The target is ferrous iron transport protein A from a Nitrososphaeria archaeon.

Target sequence: MVERSMDYDAGSKPLNVYPLSIIEEGKTVKIVKIVGGRGLVRRLYEIGLLPGAEIQVLRNSKHGPVIIRNSLSGTFSLGFGVAKKIMVEVMQ

Starting minibinder sequence: DNEEEEMVREALEMLFKIIYEETGGDERKAWKEFDRMMKKNKSYVTPEARKIYLKMKKEFKKKGII

Every structure and binding outcome described here comes from computational prediction rather than measurement.

## Variant 1

How does a binder with glutamine in place of Glu4 and glutamate in place of Tyr44 look for binding?

Result: Poor; predicted binding deteriorates, so the starting design remains the reference. Gln4 adds a hydrogen bond to the backbone of target Lys62. Glu44 forms a salt bridge with target Lys27 but loses target Val29. Lost packing may outweigh these polar gains, though the substitutions cannot be judged separately.

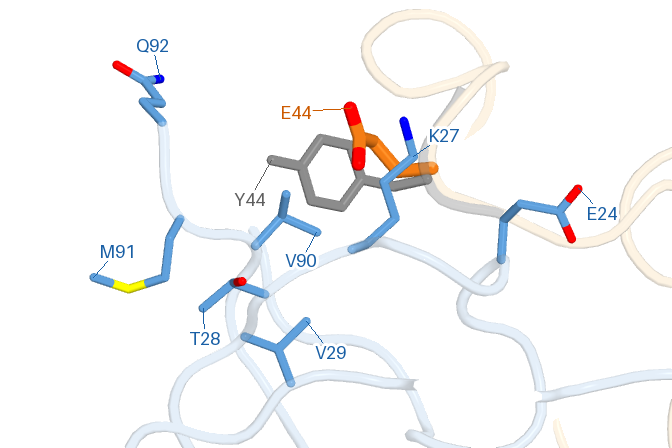
Glutamate (orange) in place of Tyr44 (gray), with target residues including Lys27, Val29 and Val90 in blue. Here and below, any dashes link polar atoms that lie close in one sampled model; a bond that most other predictions lack is treated as absent in the text.

## Variant 2

With glutamine in place of Tyr44, is the binder stronger or weaker than the reference?

Result: Neither; it is predicted to be about on par. Gln44 loses target Val29 but keeps the backbone hydrogen bond to target Glu24 and still lies against target Lys27 and Val90. The aromatic ring appears dispensable.

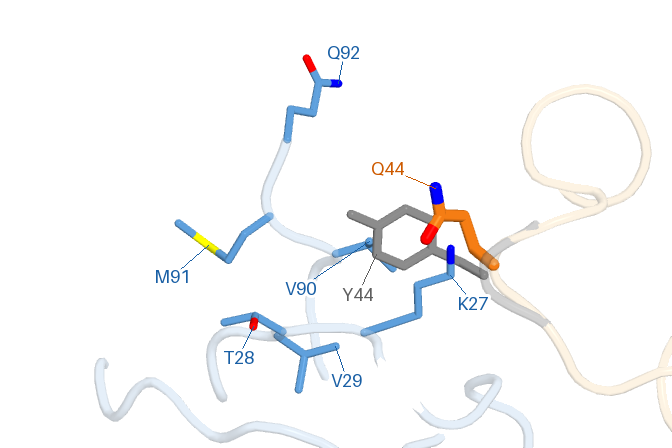
Glutamine in place of Tyr44, with target Lys27, Val29 and Val90.

## Variant 3

Does isoleucine in place of the binder's Leu15 improve binding?

Result: No, a regression is predicted. Ile15 keeps target Pro19 and reaches the target's own Leu15, but binder Ile18 loses target Met87 and binder Met37 loses target Leu15. Branching close to the backbone may disturb the surrounding fit.

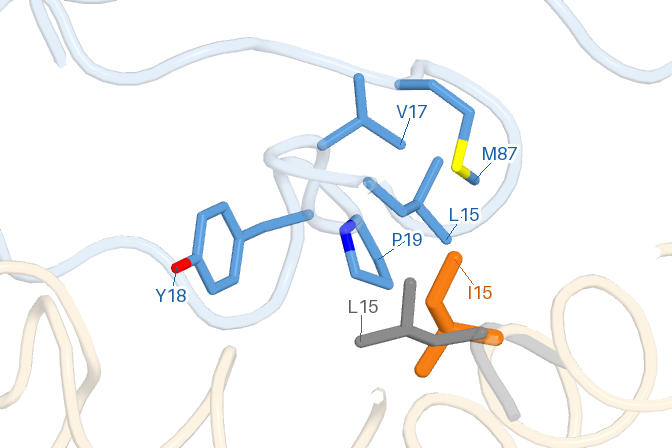
Isoleucine in place of binder Leu15, with target Leu15, Pro19 and Met87.

## Variant 4

Is the binder tighter or looser with glutamate in place of Ala11?

Result: Much looser, by prediction. Ala11, in the first helix, nestles against target Pro19 and Phe80, whereas the variant cannot be placed reliably. A larger, charged side chain probably fits badly in this nonpolar spot.

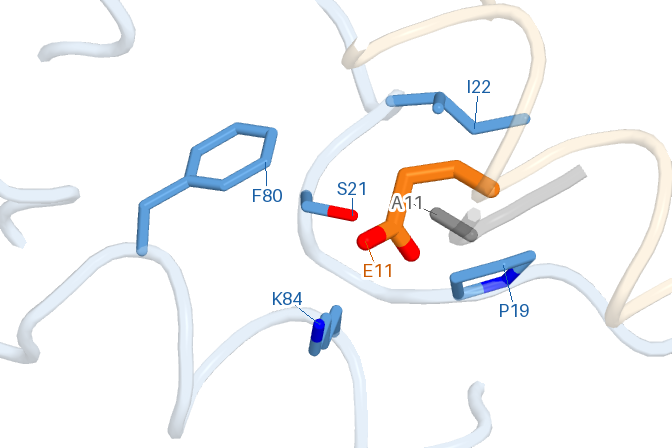
Glutamate in place of Ala11, with target Pro19, Phe80 and Lys84.

## Variant 5

What do methionine in place of Glu4 and lysine in place of Arg36 do to binding?

Result: They impair predicted binding. In the reference, Glu4 rests against target Lys62 and Arg36 hydrogen-bonds to the backbone of target Leu15. The variant yields no dependable bound structure, and either substitution could be responsible.

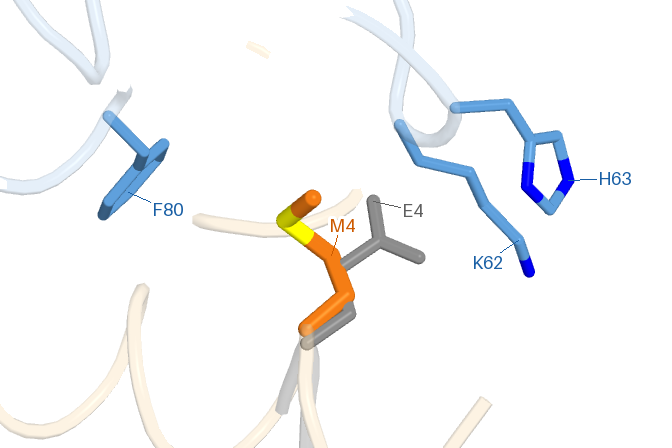
Methionine in place of Glu4, with target Lys62, His63 and Phe80.

## Variant 6

Is phenylalanine in place of Tyr44 predicted to strengthen or weaken binding?

Result: It is predicted to weaken it. Phe44 keeps target Glu24, Lys27 and Val90 but loses Val29, and binder Met14 parts from target Pro19. Since glutamine is tolerated here, an uncharged polar tip may matter more than the ring.

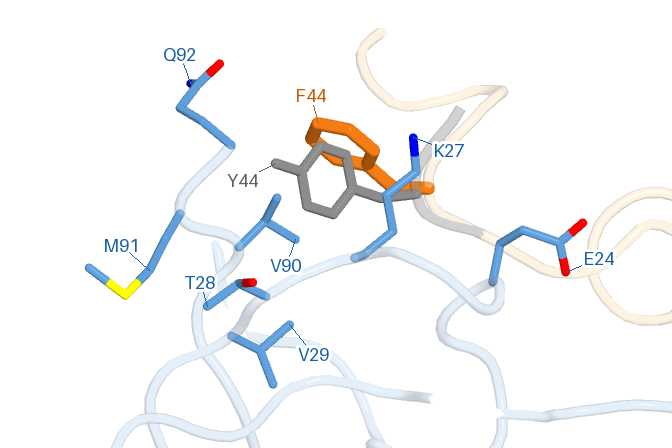
Phenylalanine in place of Tyr44, with target Glu24, Lys27, Val29 and Val90.

## Variant 7

How does valine in place of Met38 look for binding?

Result: Very poor; computed binding deteriorates sharply, and the binder's placement becomes uncertain. Met38 only grazes target Tyr18, so its contacts do not explain the drop. Valine, a poor helix former, may unsettle the second helix.

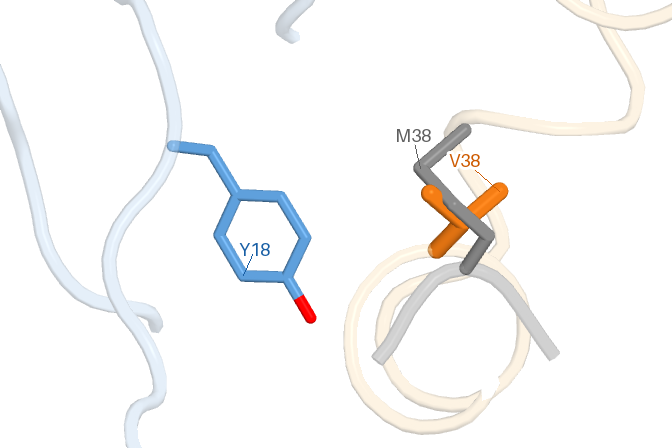
Valine in place of Met38, overlaid on the reference pose beside target Tyr18.

## Variant 8

Does methionine in place of Asn41 give a stronger or weaker binder?

Result: A far weaker one is predicted. Asn41 hydrogen-bonds to target Asn16 and Tyr18 and touches target Val90, while the variant has no trustworthy binding mode. Methionine lacks the amide, but its longer side chain could also simply be a poor fit.

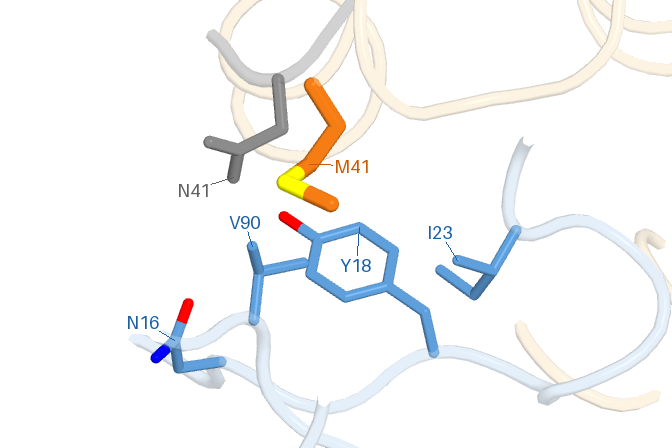
Methionine in place of Asn41, with target Asn16, Tyr18 and Val90.

## Variant 9

Does phenylalanine in place of Met14 represent an improvement?

Result: Yes, a large predicted improvement, and this variant becomes the reference. Met14 lies against target Pro19, whereas Phe14 meets target Val35 and Lys85. The rigid ring plausibly covers the valine and the lysine's hydrocarbon stem well, even though binder Ala11 also loses target Pro19.

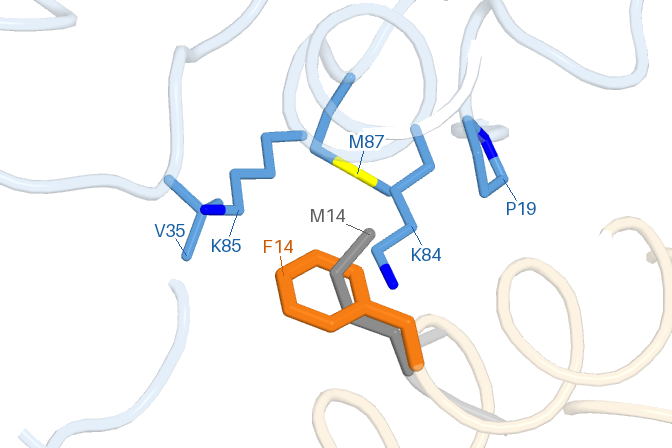
Phenylalanine in place of Met14, with target Pro19, Val35 and Lys85.

## Variant 10

Relative to the reference, is the binder tighter or looser with tryptophan in place of Val45?

Result: It is expected to be far looser. Val45 sits in a binder loop against target Ile22, and the variant gives no reliable complex. The bulky indole may be too large for this site.

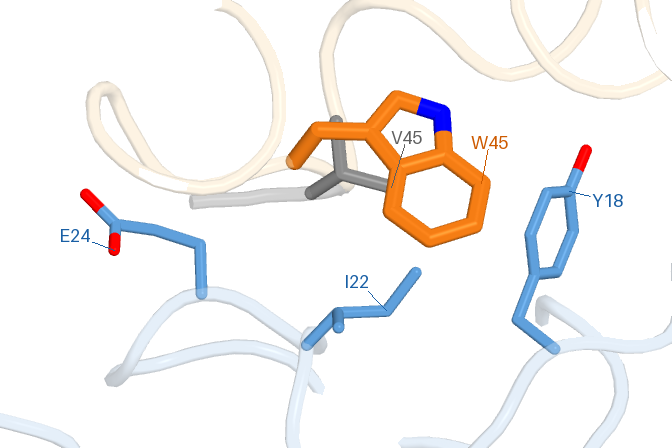
Tryptophan in place of Val45, overlaid on the reference pose with target Tyr18, Ile22 and Glu24.

## Variant 11

What happens to binding with isoleucine in place of Met37 and glutamate in place of Ser43?

Result: Modelled binding is severely impaired. Ile37 trades target Val17 for target Leu15 and keeps its hold on target Tyr18. Glu43, like the serine, only brushes target Glu24 and Lys27. These small shifts neither explain the loss nor single out a substitution.

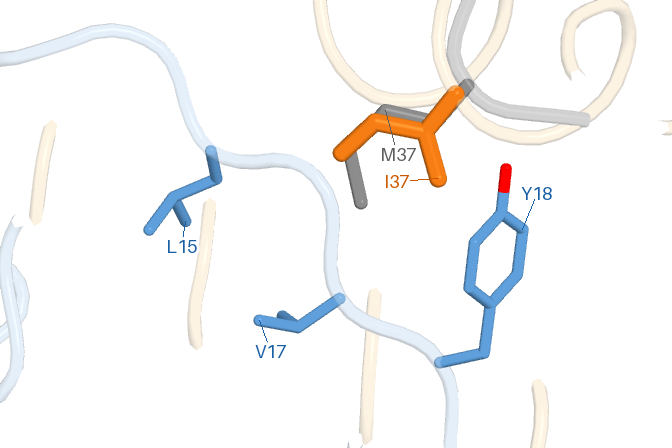
Isoleucine in place of Met37, with target Leu15, Val17 and Tyr18.

## Variant 12

Is tyrosine in place of the binder's Glu22 predicted to strengthen or weaken binding?

Result: It is predicted to strengthen it, and Tyr22 joins Phe14 in the reference. Glu22 contacts target Ser5 and hydrogen-bonds to the backbone of target Met6. Tyr22 instead lies against target Tyr8 and Leu15 and bonds to the backbone of target Lys13. Tyrosine probably helps by covering nonpolar surface while still offering a hydrogen bond.

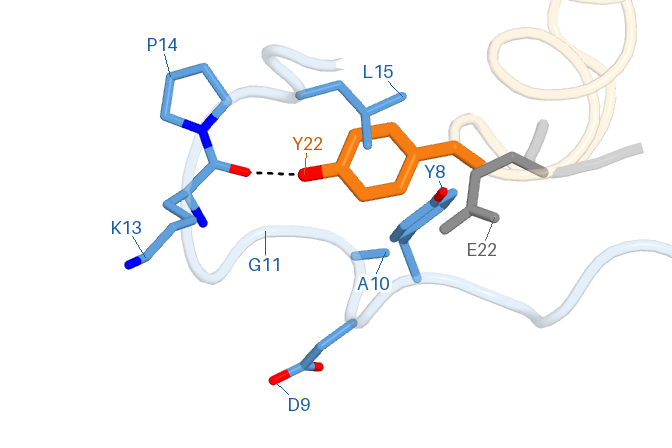
Tyrosine in place of Glu22, with target Tyr8, Lys13 and Leu15.

## Variant 13

How do leucine in place of Val45 and arginine in place of Thr46 look for binding?

Result: Promising: predicted binding improves, and both enter the reference. Leu45 keeps target Ile22 and adds target Tyr18. Arg46 preserves threonine's packing and backbone hydrogen bond with target Ile22, and adds hydrogen bonds to target Asn60 and the backbone of target Ser21. Longer reach may help at either position.

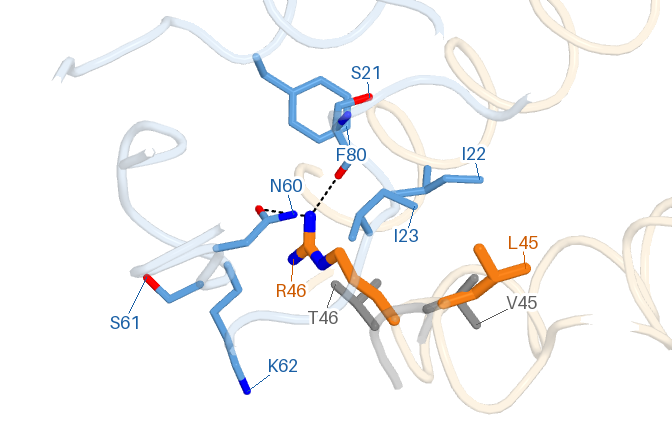
Arginine in place of Thr46 and leucine in place of Val45, with target Ser21, Ile22 and Asn60.

## Variant 14

Is the binder stronger or weaker with alanine in place of Leu45?

Result: Neither; computed binding is about level, and Leu45 stays. Ala45 gives up packing against target Tyr18 and only skims target Ile22, which binder Leu12 now touches. This suggests that Arg46 supplies most of the preceding gain.

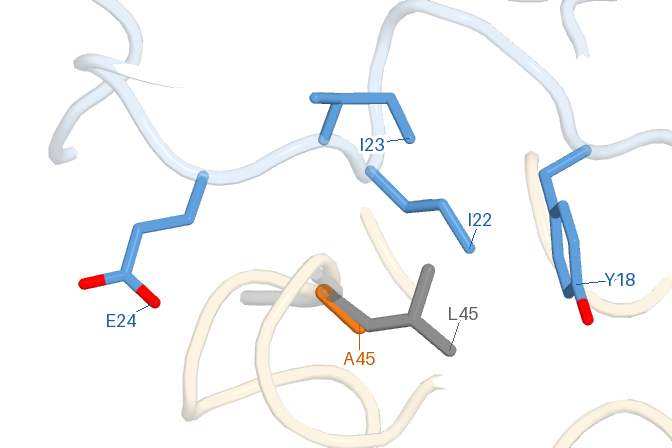
Alanine in place of Leu45, with target Tyr18, Ile22 and Glu24.

## Variant 15

Does glutamine in place of Met37 improve binding?

Result: No; predicted binding is neither better nor worse, and Met37 stays. Gln37 retains the contacts with target Leu15 and Tyr18 and adds hydrogen bonds to the backbone of target Asn16 and Val17. These may only repay the cost of taking the amide out of water.

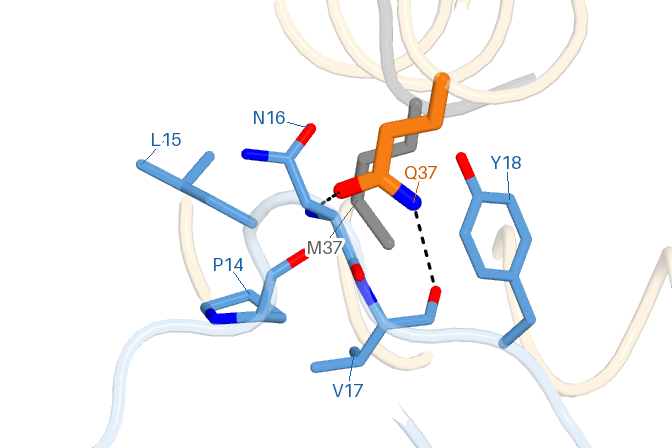
Glutamine in place of Met37, with target Leu15, Asn16, Val17 and Tyr18.

## Variant 16

With leucine in place of both Met7 and Asn41, is the binder tighter or looser?

Result: Neither; expected affinity roughly matches the reference, which is kept. Leu7 touches target Phe80 as methionine does. Leu41 stays against target Tyr18 but forfeits asparagine's hydrogen bonds. New contacts, including a hydrogen bond from binder Ser43 to target Lys27, may compensate, so the amide appears replaceable in this setting.

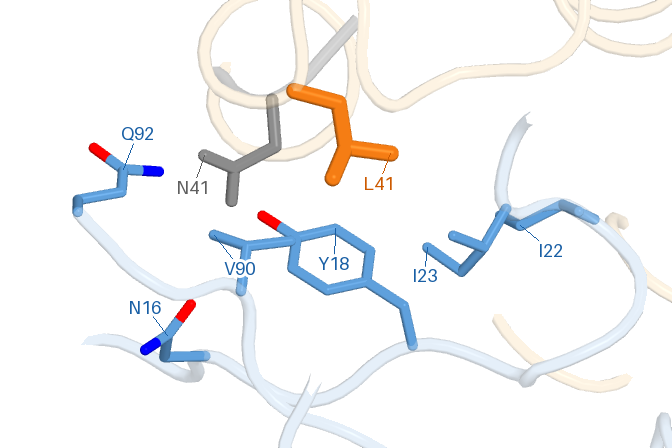
Leucine in place of Asn41, with target Asn16, Tyr18 and Val90.

## Variant 17

Is glycine in place of Pro47 predicted to strengthen or weaken binding?

Result: It is predicted to weaken it greatly, leaving the bound arrangement unclear. Pro47 hardly reaches target Glu24, so direct contact offers little explanation. Proline's rigidity at the start of the third helix may steady the neighbouring loop in a way flexible glycine cannot.

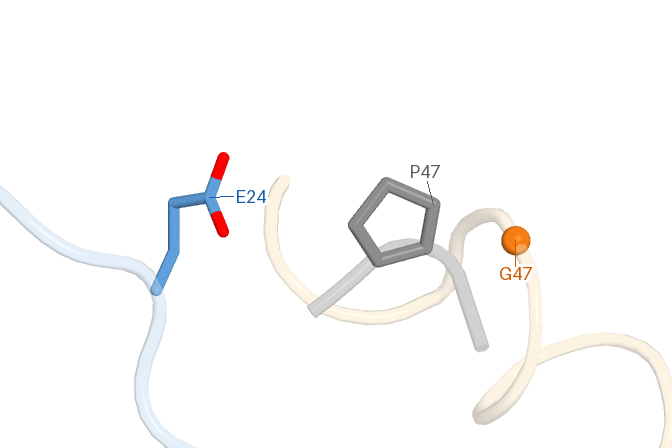
Glycine in place of Pro47, overlaid on the reference pose beside target Glu24.

## What the predictions favor

The best design carries Phe14, Tyr22, Leu45 and Arg46, and is predicted to bind far better than the starting one.

Final sequence: DNEEEEMVREALEFLFKIIYEYTGGDERKAWKEFDRMMKKNKSYLRPEARKIYLKMKKEFKKKGII

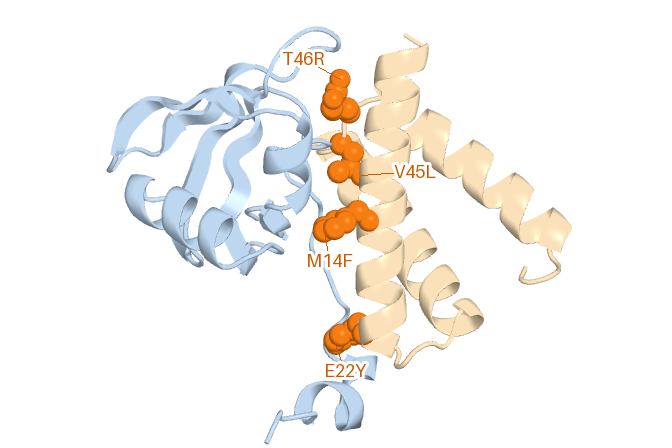
The final complex, with the target pale blue, the binder pale orange and the substituted side chains as orange spheres.

Along the binder's first helix, the predictions favor a largely nonpolar face: small Ala11 against target Pro19 and Phe80, aromatic Phe14 against target Val35 and Lys85, leucine at position 15 against target Pro19, and Tyr22 against target Leu15.

In the second helix, methionine or glutamine at position 37 and asparagine at 41 suit the surface around target Tyr18, although Leu41 is tolerated alongside Leu7. Position 44 does best with an uncharged polar tip, as in tyrosine or glutamine. Binder positions 44 and 46 form backbone hydrogen bonds with target Glu24 and Ile22, and Arg46 extends that network to target Ser21 and Asn60. Position 45 accepts a small or medium aliphatic side chain.

The predictions argue most strongly against giving the binder glutamate at 11, valine at 38, methionine at 41, tryptophan at 45, glycine at 47, or Ile37 together with Glu43, and less strongly against isoleucine at 15 or phenylalanine at 44. They favor keeping binder Met38 and Pro47, which scarcely meet the target but may hold the binding surface in shape.